The target is an ATPase AAA-type core domain-containing protein, or one domain of it: MTREARSIQIQKNFNSMMVALECLLDDSSTVKSMVVSGAPGVGKTYTLSKRLQKAHDAAEWNVATISGKMTTLALYEVLYKNRHSTNVLVLDDMDSIFDSEDGMNLLKAVLDSGKRTVSYMTSSKYLSTNGIPNSFDFNGRIVFITNKDLALDAKAKTKMSAHYAALMSRSVYVDLQIQTKSDIMIHIENVMNQTNILESKGINRNGSKAILNWMLKHEDSLRSPSLRMPLLISAVYNNNPYDWEEQCENLFLEKI

The starting binder is a nanobody: QVQLVETGGGLVQPGGSLRLSCTASGFKRPDLNLNWVRQAPGKGLEWLSGISGDDSDKYYADSVKGRFTISRDNAKNTLYLQMNSLQPDDTAVYFCAREGLDYSDGDLSYWGQGTQVTVSS

The predicted pose of the binder on its target:
Amino acid sequence: MTREARSIQIQKNFNSMMVALECLLDDSSTVKSMVVSGAPGVGKTYTLSKRLQKAHDAAEWNVATISGKMTTLALYEVLYKNRHSTNVLVLDDMDSIFDSEDGMNLLKAVLDSGKRTVSYMTSSKYLSTNGIPNSFDFNGRIVFITNKDLALDAKAKTKMSAHYAALMSRSVYVDLQIQTKSDIMIHIENVMNQTNILESKGINRNGSKAILNWMLKHEDSLRSPSLRMPLLISAVYNNNPYDWEEQCENLFLEKI
Amino acid sequence: QVQLVETGGGLVQPGGSLRLSCTASGFKRPDLNLNWVRQAPGKGLEWLSGISGDDSDKYYADSVKGRFTISRDNAKNTLYLQMNSLQPDDTAVYFCAREGLDYSDGDLSYWGQGTQVTVSS
Repeated sequence: MTREARSIQIQKNFNSMMVALECLLDDSSTVKSMVVSGAPGVGKTYTLSKRLQKAHDAAEWNVATISGKMTTLALYEVLYKNRHSTNVLVLDDMDSIFDSEDGMNLLKAVLDSGKRTVSYMTSSKYLSTNGIPNSFDFNGRIVFITNKDLALDAKAKTKMSAHYAALMSRSVYVDLQIQTKSDIMIHIENVMNQTNILESKGINRNGSKAILNWMLKHEDSLRSPSLRMPLLISAVYNNNPYDWEEQCENLFLEKI
Repeated sequence: QVQLVETGGGLVQPGGSLRLSCTASGFKRPDLNLNWVRQAPGKGLEWLSGISGDDSDKYYADSVKGRFTISRDNAKNTLYLQMNSLQPDDTAVYFCAREGLDYSDGDLSYWGQGTQVTVSS
């Protein structure tokens, strides 16, 4: 596949992500959940959050975003508190829950196509003390954002593979298919050509082109490129206008 | 444009009652989560009560449970707080508010201008 064809495919994948989100935010739609998979630092969280912020600010939806480490009990409580049909719950960077059988079973329950009854049986009195039932119907909407390659992990023939396959089959699954350094660089190029992401950093279009061209020139040697890298380079550019390329070579390239 | 406007405050004697109103305008949905909070003179904000989805869930702080009742009329886009058995330490500015996006913070992001409640003999 040519670089140009790959560029178009990556753009289509991001558009499909936004189409899925608009379906989820359409009250008349049967889409109640979506899962987005892609490499870290490609802007999937930012892009989704920007649209979800608009829905929240316009009082279209009650949006709640949760990221980071969470116990299965904490996940159950969060699902309970966001169980109403006016709620959109965003679960971002929840790798510990995705690796837990108990956590995966809770997620599968909320994605079920039928009655989404969520249950958690525990000897702990925490739930009863806080007025949380051991079972409830979930009527909310869910957006899952993960860096895991769920399609690959579903094929890996581990005990967790069936759980990943179930998540993918029960939701609108969007795979951004950005896995290689080349894919990430194509995506960065697309974003920088189509938007002014460095404008807020005081960098005009010519400066943005210079930064992009430097990244493309050094693509093979870049250490972990992402959409954060143009922002980091912009700080060097602004503080070192005469020697920013040399400084960036010292800071952002792999050493041989 | 989303707005919240509180009314119904005033001067009341100890043991008295007031009903506060919060009119929501520019909301695309009538049944979103809304809360009552207050700020007494020289003190921080105190969350009092909340109502969420389809009005089936109503929550109260221990300090007001049994005395205050939250309700909503979606046809009028209006949230109410019925306050009974008022005491001098209920004197505060009362606000209605919406929750923010970041669940872990629990922050409220949209505020009305508030309505003054004064309980004094």

The site joins a target helix carrying Q53, H56 and D57, a loop from A59 to W61, and a strand from N62 to I66, with R83 and H84 nearby. The binder's CDR1 meets the loop, CDR2 reaches R83 and H84, and CDR3 spans helix and strand. Numbering is sequential along each chain, with no antibody scheme. All structures and binding changes here come from computation, and none is measured in the lab.

What do you predict E99L, D102N and D105E, all in CDR3, do to complex formation? It is predicted to be favoured, and this variant becomes the current lead. Binder position 99 hydrogen-bonds to target H56 through its backbone, so leucine keeps the bond. Position 102 still only grazes target T65, and 105 has no lasting contact. Elsewhere, binder S109 gains a hydrogen bond to target D57, while binder R29 and Y103 lose some contacts. Shedding two negative charges may help, but no edit is tested alone.

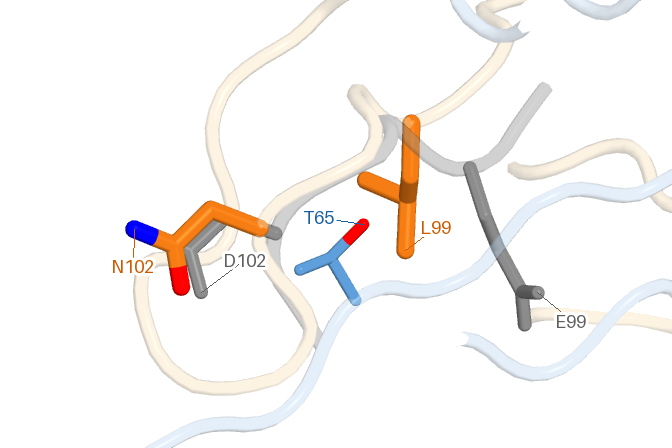
Binder edits E99L and D102N with target T65, showing old side chains in gray, new ones in orange and the target in blue. Here and below, any dashes link polar atoms that lie close in one sampled model; the description keeps to bonds found in a majority of the models.

Weaker or stronger: the binder with L99P and L108V? Stronger, by prediction, and both edits join the current lead. Proline keeps the backbone bond to target H56, position 108 stays off the interface, and binder Y110 gains a hydrogen bond to the backbone of target D57. Proline may steady the base of CDR3, though the valine could also contribute.

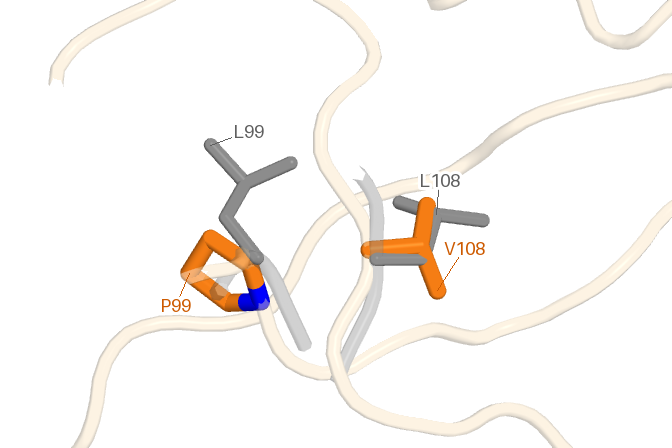
Binder edits L99P and L108V, with no target residue near enough to draw.

Is it true, as a colleague suggests, that the L32I variant binds more poorly than the current lead? No, predicted binding is comparable, and the edit is not kept. In CDR1, leucine rests against target A59, W61 and N62, whereas isoleucine reaches only A59. Gains elsewhere, including a backbone bond between binder R29 and target A59, may compensate.

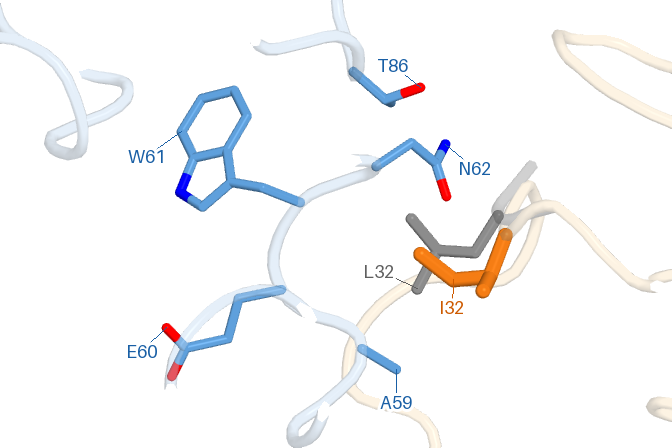
Binder edit L32I with target A59, E60, W61, N62 and T86.

How does complex formation respond to R98K, L101V and S109F? It is predicted to be strongly disfavoured. In the current lead, these CDR3 residues all engage the target: R98 hydrogen-bonds to its H56, W61 and N62, L101 nestles against its Q53, H56 and V63, and S109 bonds to its Q53 and D57. The variant cannot be placed reliably, so its contacts are unknown. Losing arginine's branched bonding group, shortening the leucine or replacing a hydroxyl with a ring could each be costly.

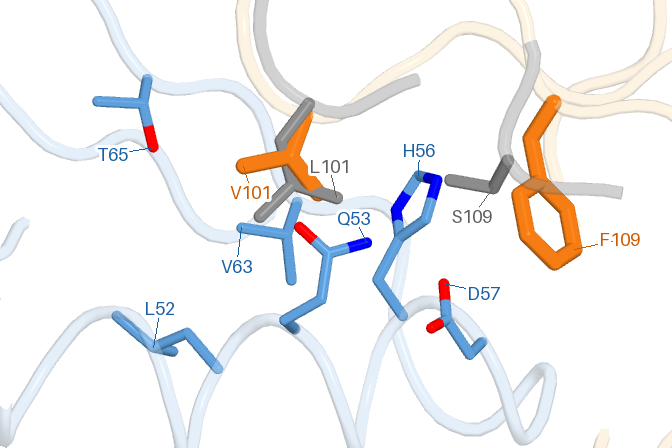
Binder edits L101V and S109F with target Q53, H56, D57, V63 and T65.

Is the binder weaker or stronger with G53S and S109L? Much weaker, the prediction says. Binder G53, in CDR2, only brushes target H84, while S109 bonds to the target helix; after the edits, no dependable arrangement emerges. Both hydrophobic replacements at 109 accompany large losses, suggesting that a small polar residue suits it, although neither is isolated.

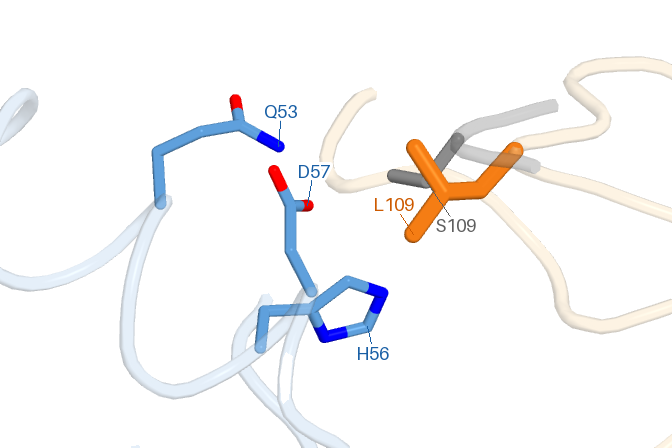
Binder edit S109L with target Q53, H56 and D57.

Would you agree that D55E makes a poorer binder? No, it is predicted to bind more strongly, and it becomes the current lead. Neither residue at this CDR2 position holds a steady target contact. Elsewhere, binder R29 regains its backbone bond to target A59 and binder L32 adds packing with target E60 and T86, while binder K28 loses its salt bridge and S109 its bond to target Q53. The benefit appears indirect, and these mixed changes do not clearly explain it.

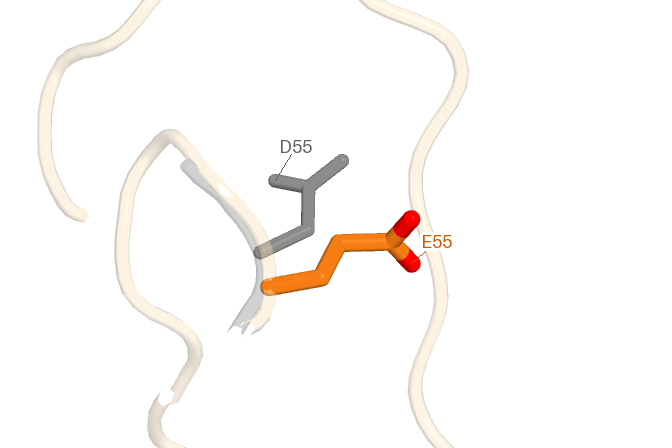
Binder edit D55E, with no target residue within drawing distance.

What happens to complex formation with D31F in CDR1? It is predicted to be strongly disfavoured. The aspartate lightly touches target T86, the phenylalanine finds no stable partner, and binder K28 even recovers its salt bridge to target E60. The contacts do not account for the loss; perhaps an exposed aromatic ring suits the loop's shape less well.

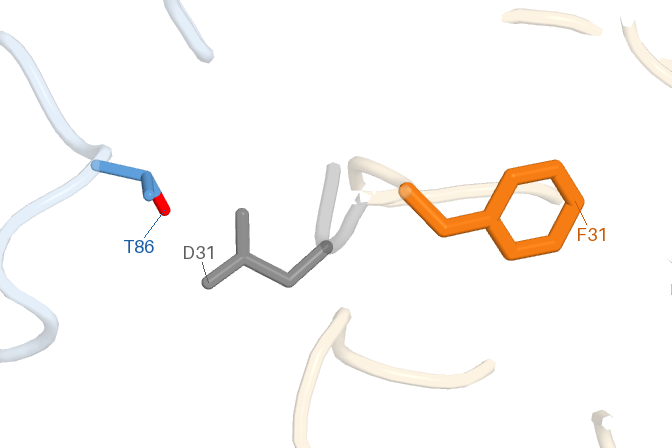
Binder edit D31F with target T86.

Weaker or stronger with the binder edits D57E and P99I? Far weaker in the model, with no trustworthy placement on the target. The binder's own D57, in CDR2, forms a salt bridge with target R83 and a hydrogen bond with target H84, while P99 holds the backbone bond to target H56. Glutamate keeps the charge but may overreach, and isoleucine may loosen CDR3. Either could be responsible.

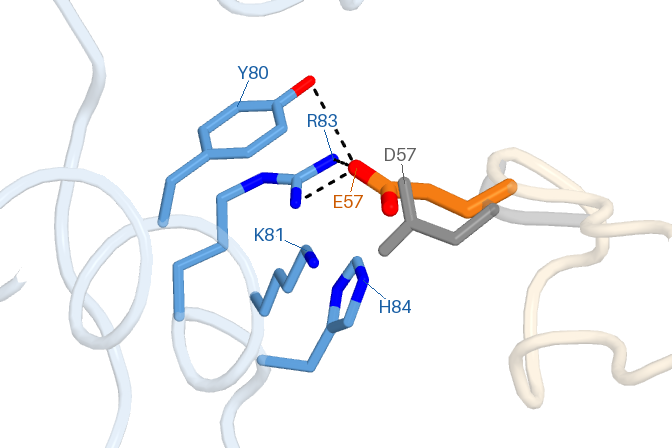
Binder edit D57E with target Y80, K81, R83 and H84.

A colleague expects N33S with P99L to bind more poorly; do you? The prediction sides with the colleague. In CDR1, serine keeps the hydrogen bonds to target N62 but loses asparagine's packing against it. Leucine at binder 99 retains the backbone bond to target H56. The smaller side chain at 33 or the loss of proline's rigidity may explain the decline.

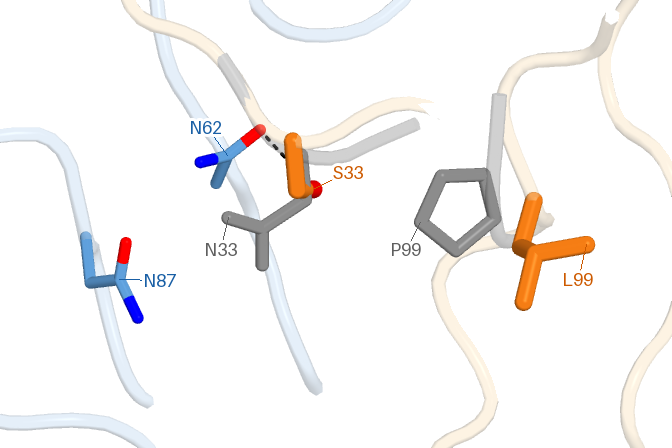
Binder edits N33S and P99L with target N62 and N87.

What would you expect S52T to do to complex formation? It is predicted to be disfavoured. In CDR2, serine skims target H84, whereas threonine packs against it, and binder D54 gains a hydrogen bond to the same histidine. Added contacts do not guarantee improvement, and here they leave the decline unexplained.

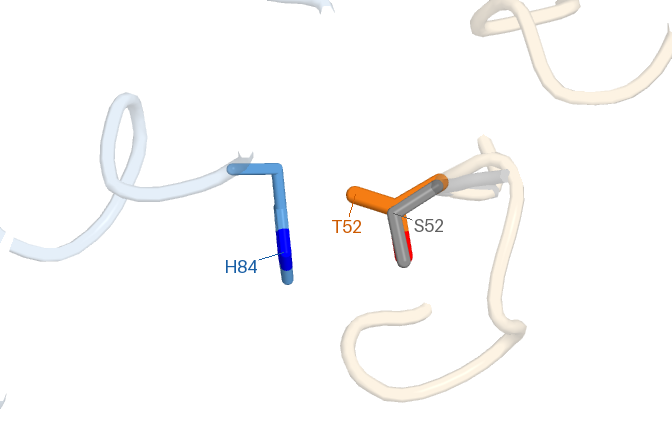
Binder edit S52T with target H84.

Do K28F, L32T and N33Y together weaken or strengthen the binder? They greatly weaken predicted binding, leaving no convincing model of the complex. In the current lead, binder K28 bonds backbone to backbone with target A59, L32 lies across target A59 to N62 and T86, and N33 bonds to target N62. Two bulky rings and a shorter, more polar residue probably disturb this CDR1 fit, though their effects cannot be separated.

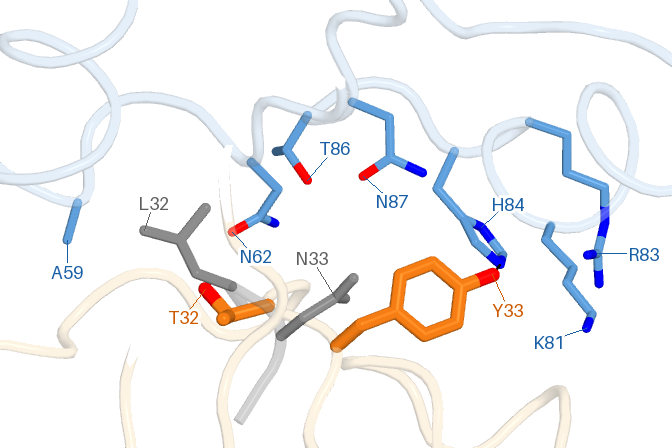
Binder edits N33Y and L32T with target residues including A59, N62, H84 and T86.

Is it true that L101I binds more poorly than the current lead? No, computed binding is comparable, and leucine stays. Isoleucine keeps the packing against target Q53, H56 and V63 and the backbone bond to target T65, so this patch seems to accept either hydrophobic shape.

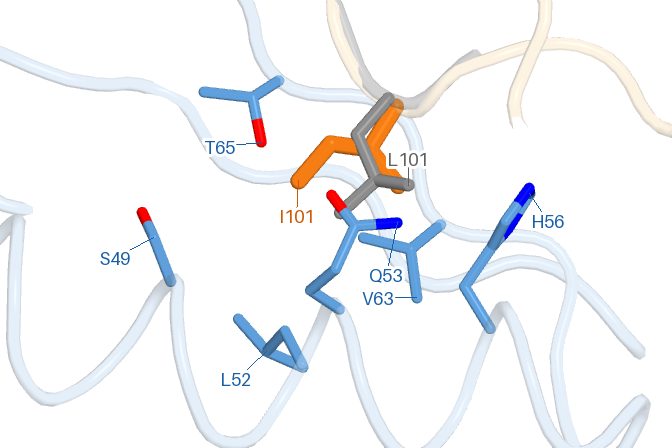
Binder edit L101I with target S49, L52, Q53, H56, V63 and T65.

How does complex formation fare when L101I comes with S104D? It is predicted to be essentially unaffected, and neither edit is kept. Isoleucine again reproduces leucine's contacts. Binder position 104 makes no persistent contact as either residue, which may be why the added charge is tolerated.

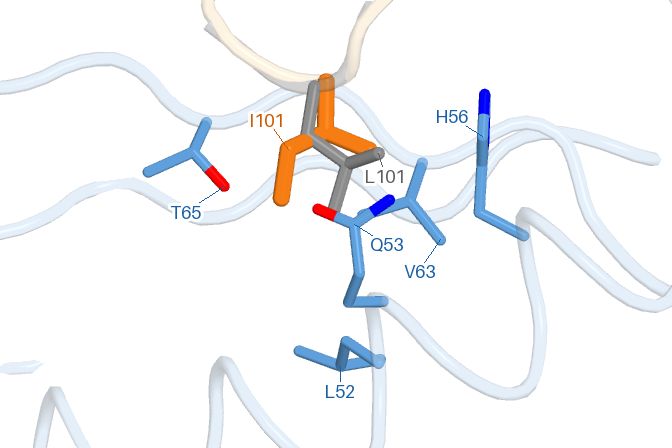
Binder edit L101I with target L52, Q53, H56, V63 and T65.

Weaker or stronger: the binder with N33S, S56D and Y110R? Much weaker, as modelled. Serine at 33 again loses packing with target N62. In CDR2, position 56 trades its hydrogen bond to target H84 for simple packing. In CDR3, tyrosine at 110 leans on target D57, but arginine makes no steady contact despite its complementary charge. All three loops give something up, and the losses may accumulate.

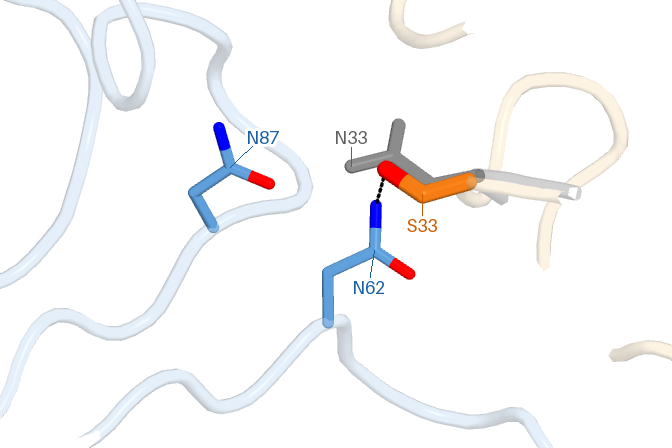
Binder edit N33S with target N62 and N87.

Would you share a colleague's view that R29H with L101H binds more poorly? Yes, predicted binding is far poorer. At binder 29, the salt bridge to target D27 becomes a hydrogen bond, and the backbone bond to target A59 disappears. At binder 101, histidine hydrogen-bonds to target Q53 and T65 but loses the packing against H56 and the backbone pairing with T65. The new polar contacts seem a poor exchange, though either edit could dominate.

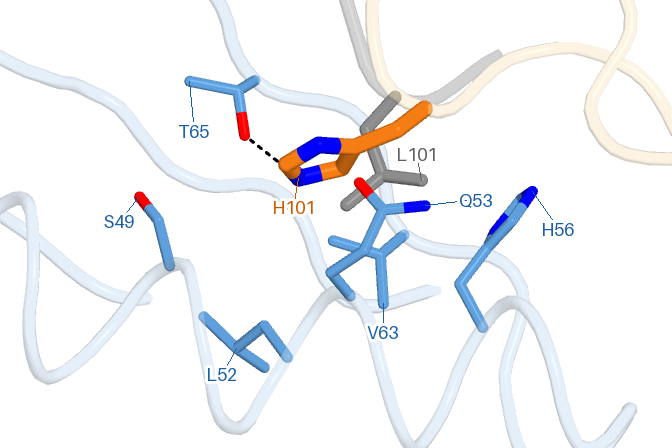
Binder edit L101H with target S49, L52, Q53, H56, V63 and T65.

The best design overall carries D55E, E99P, D102N, D105E and L108V: QVQLVETGGGLVQPGGSLRLSCTASGFKRPDLNLNWVRQAPGKGLEWLSGISGDESDKYYADSVKGRFTISRDNAKNTLYLQMNSLQPDDTAVYFCARPGLNYSEGDVSYWGQGTQVTVSS

It is predicted to bind far better than the starting nanobody, with moderate confidence in the modelled interface.

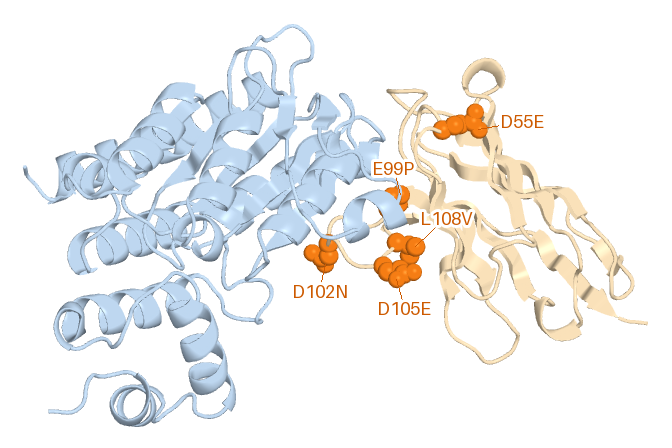
The whole final complex, with the target pale blue, the binder pale orange and side chains that differ from the start as orange spheres.

What, then, does this target want? The predictions favour keeping the main contact side chains and adjusting the residues around them. In CDR1, that means arginine at 29 for target D27, leucine or isoleucine at 32 against the target loop, and asparagine at 33 for target N62. In CDR2, they favour serines at 52 and 56 beside target H84, aspartate at 57 for target R83, and glutamate at 55, off the interface.

In CDR3, the favoured design has arginine at 98 and proline at 99 engaging target H56, and an aliphatic residue of leucine's size at 101, whose backbone joins that of Y103 in pairing with target T65. A small polar residue at 109 and tyrosine at 110 meet target D57.

The predictions argue directly against phenylalanine at binder 31 and threonine at 52. Less certainly, because those edits come in combinations, they discourage large hydrophobic residues at 109, histidine at 29 or 101, and replacing the binder's N33, D57, R98 or Y110.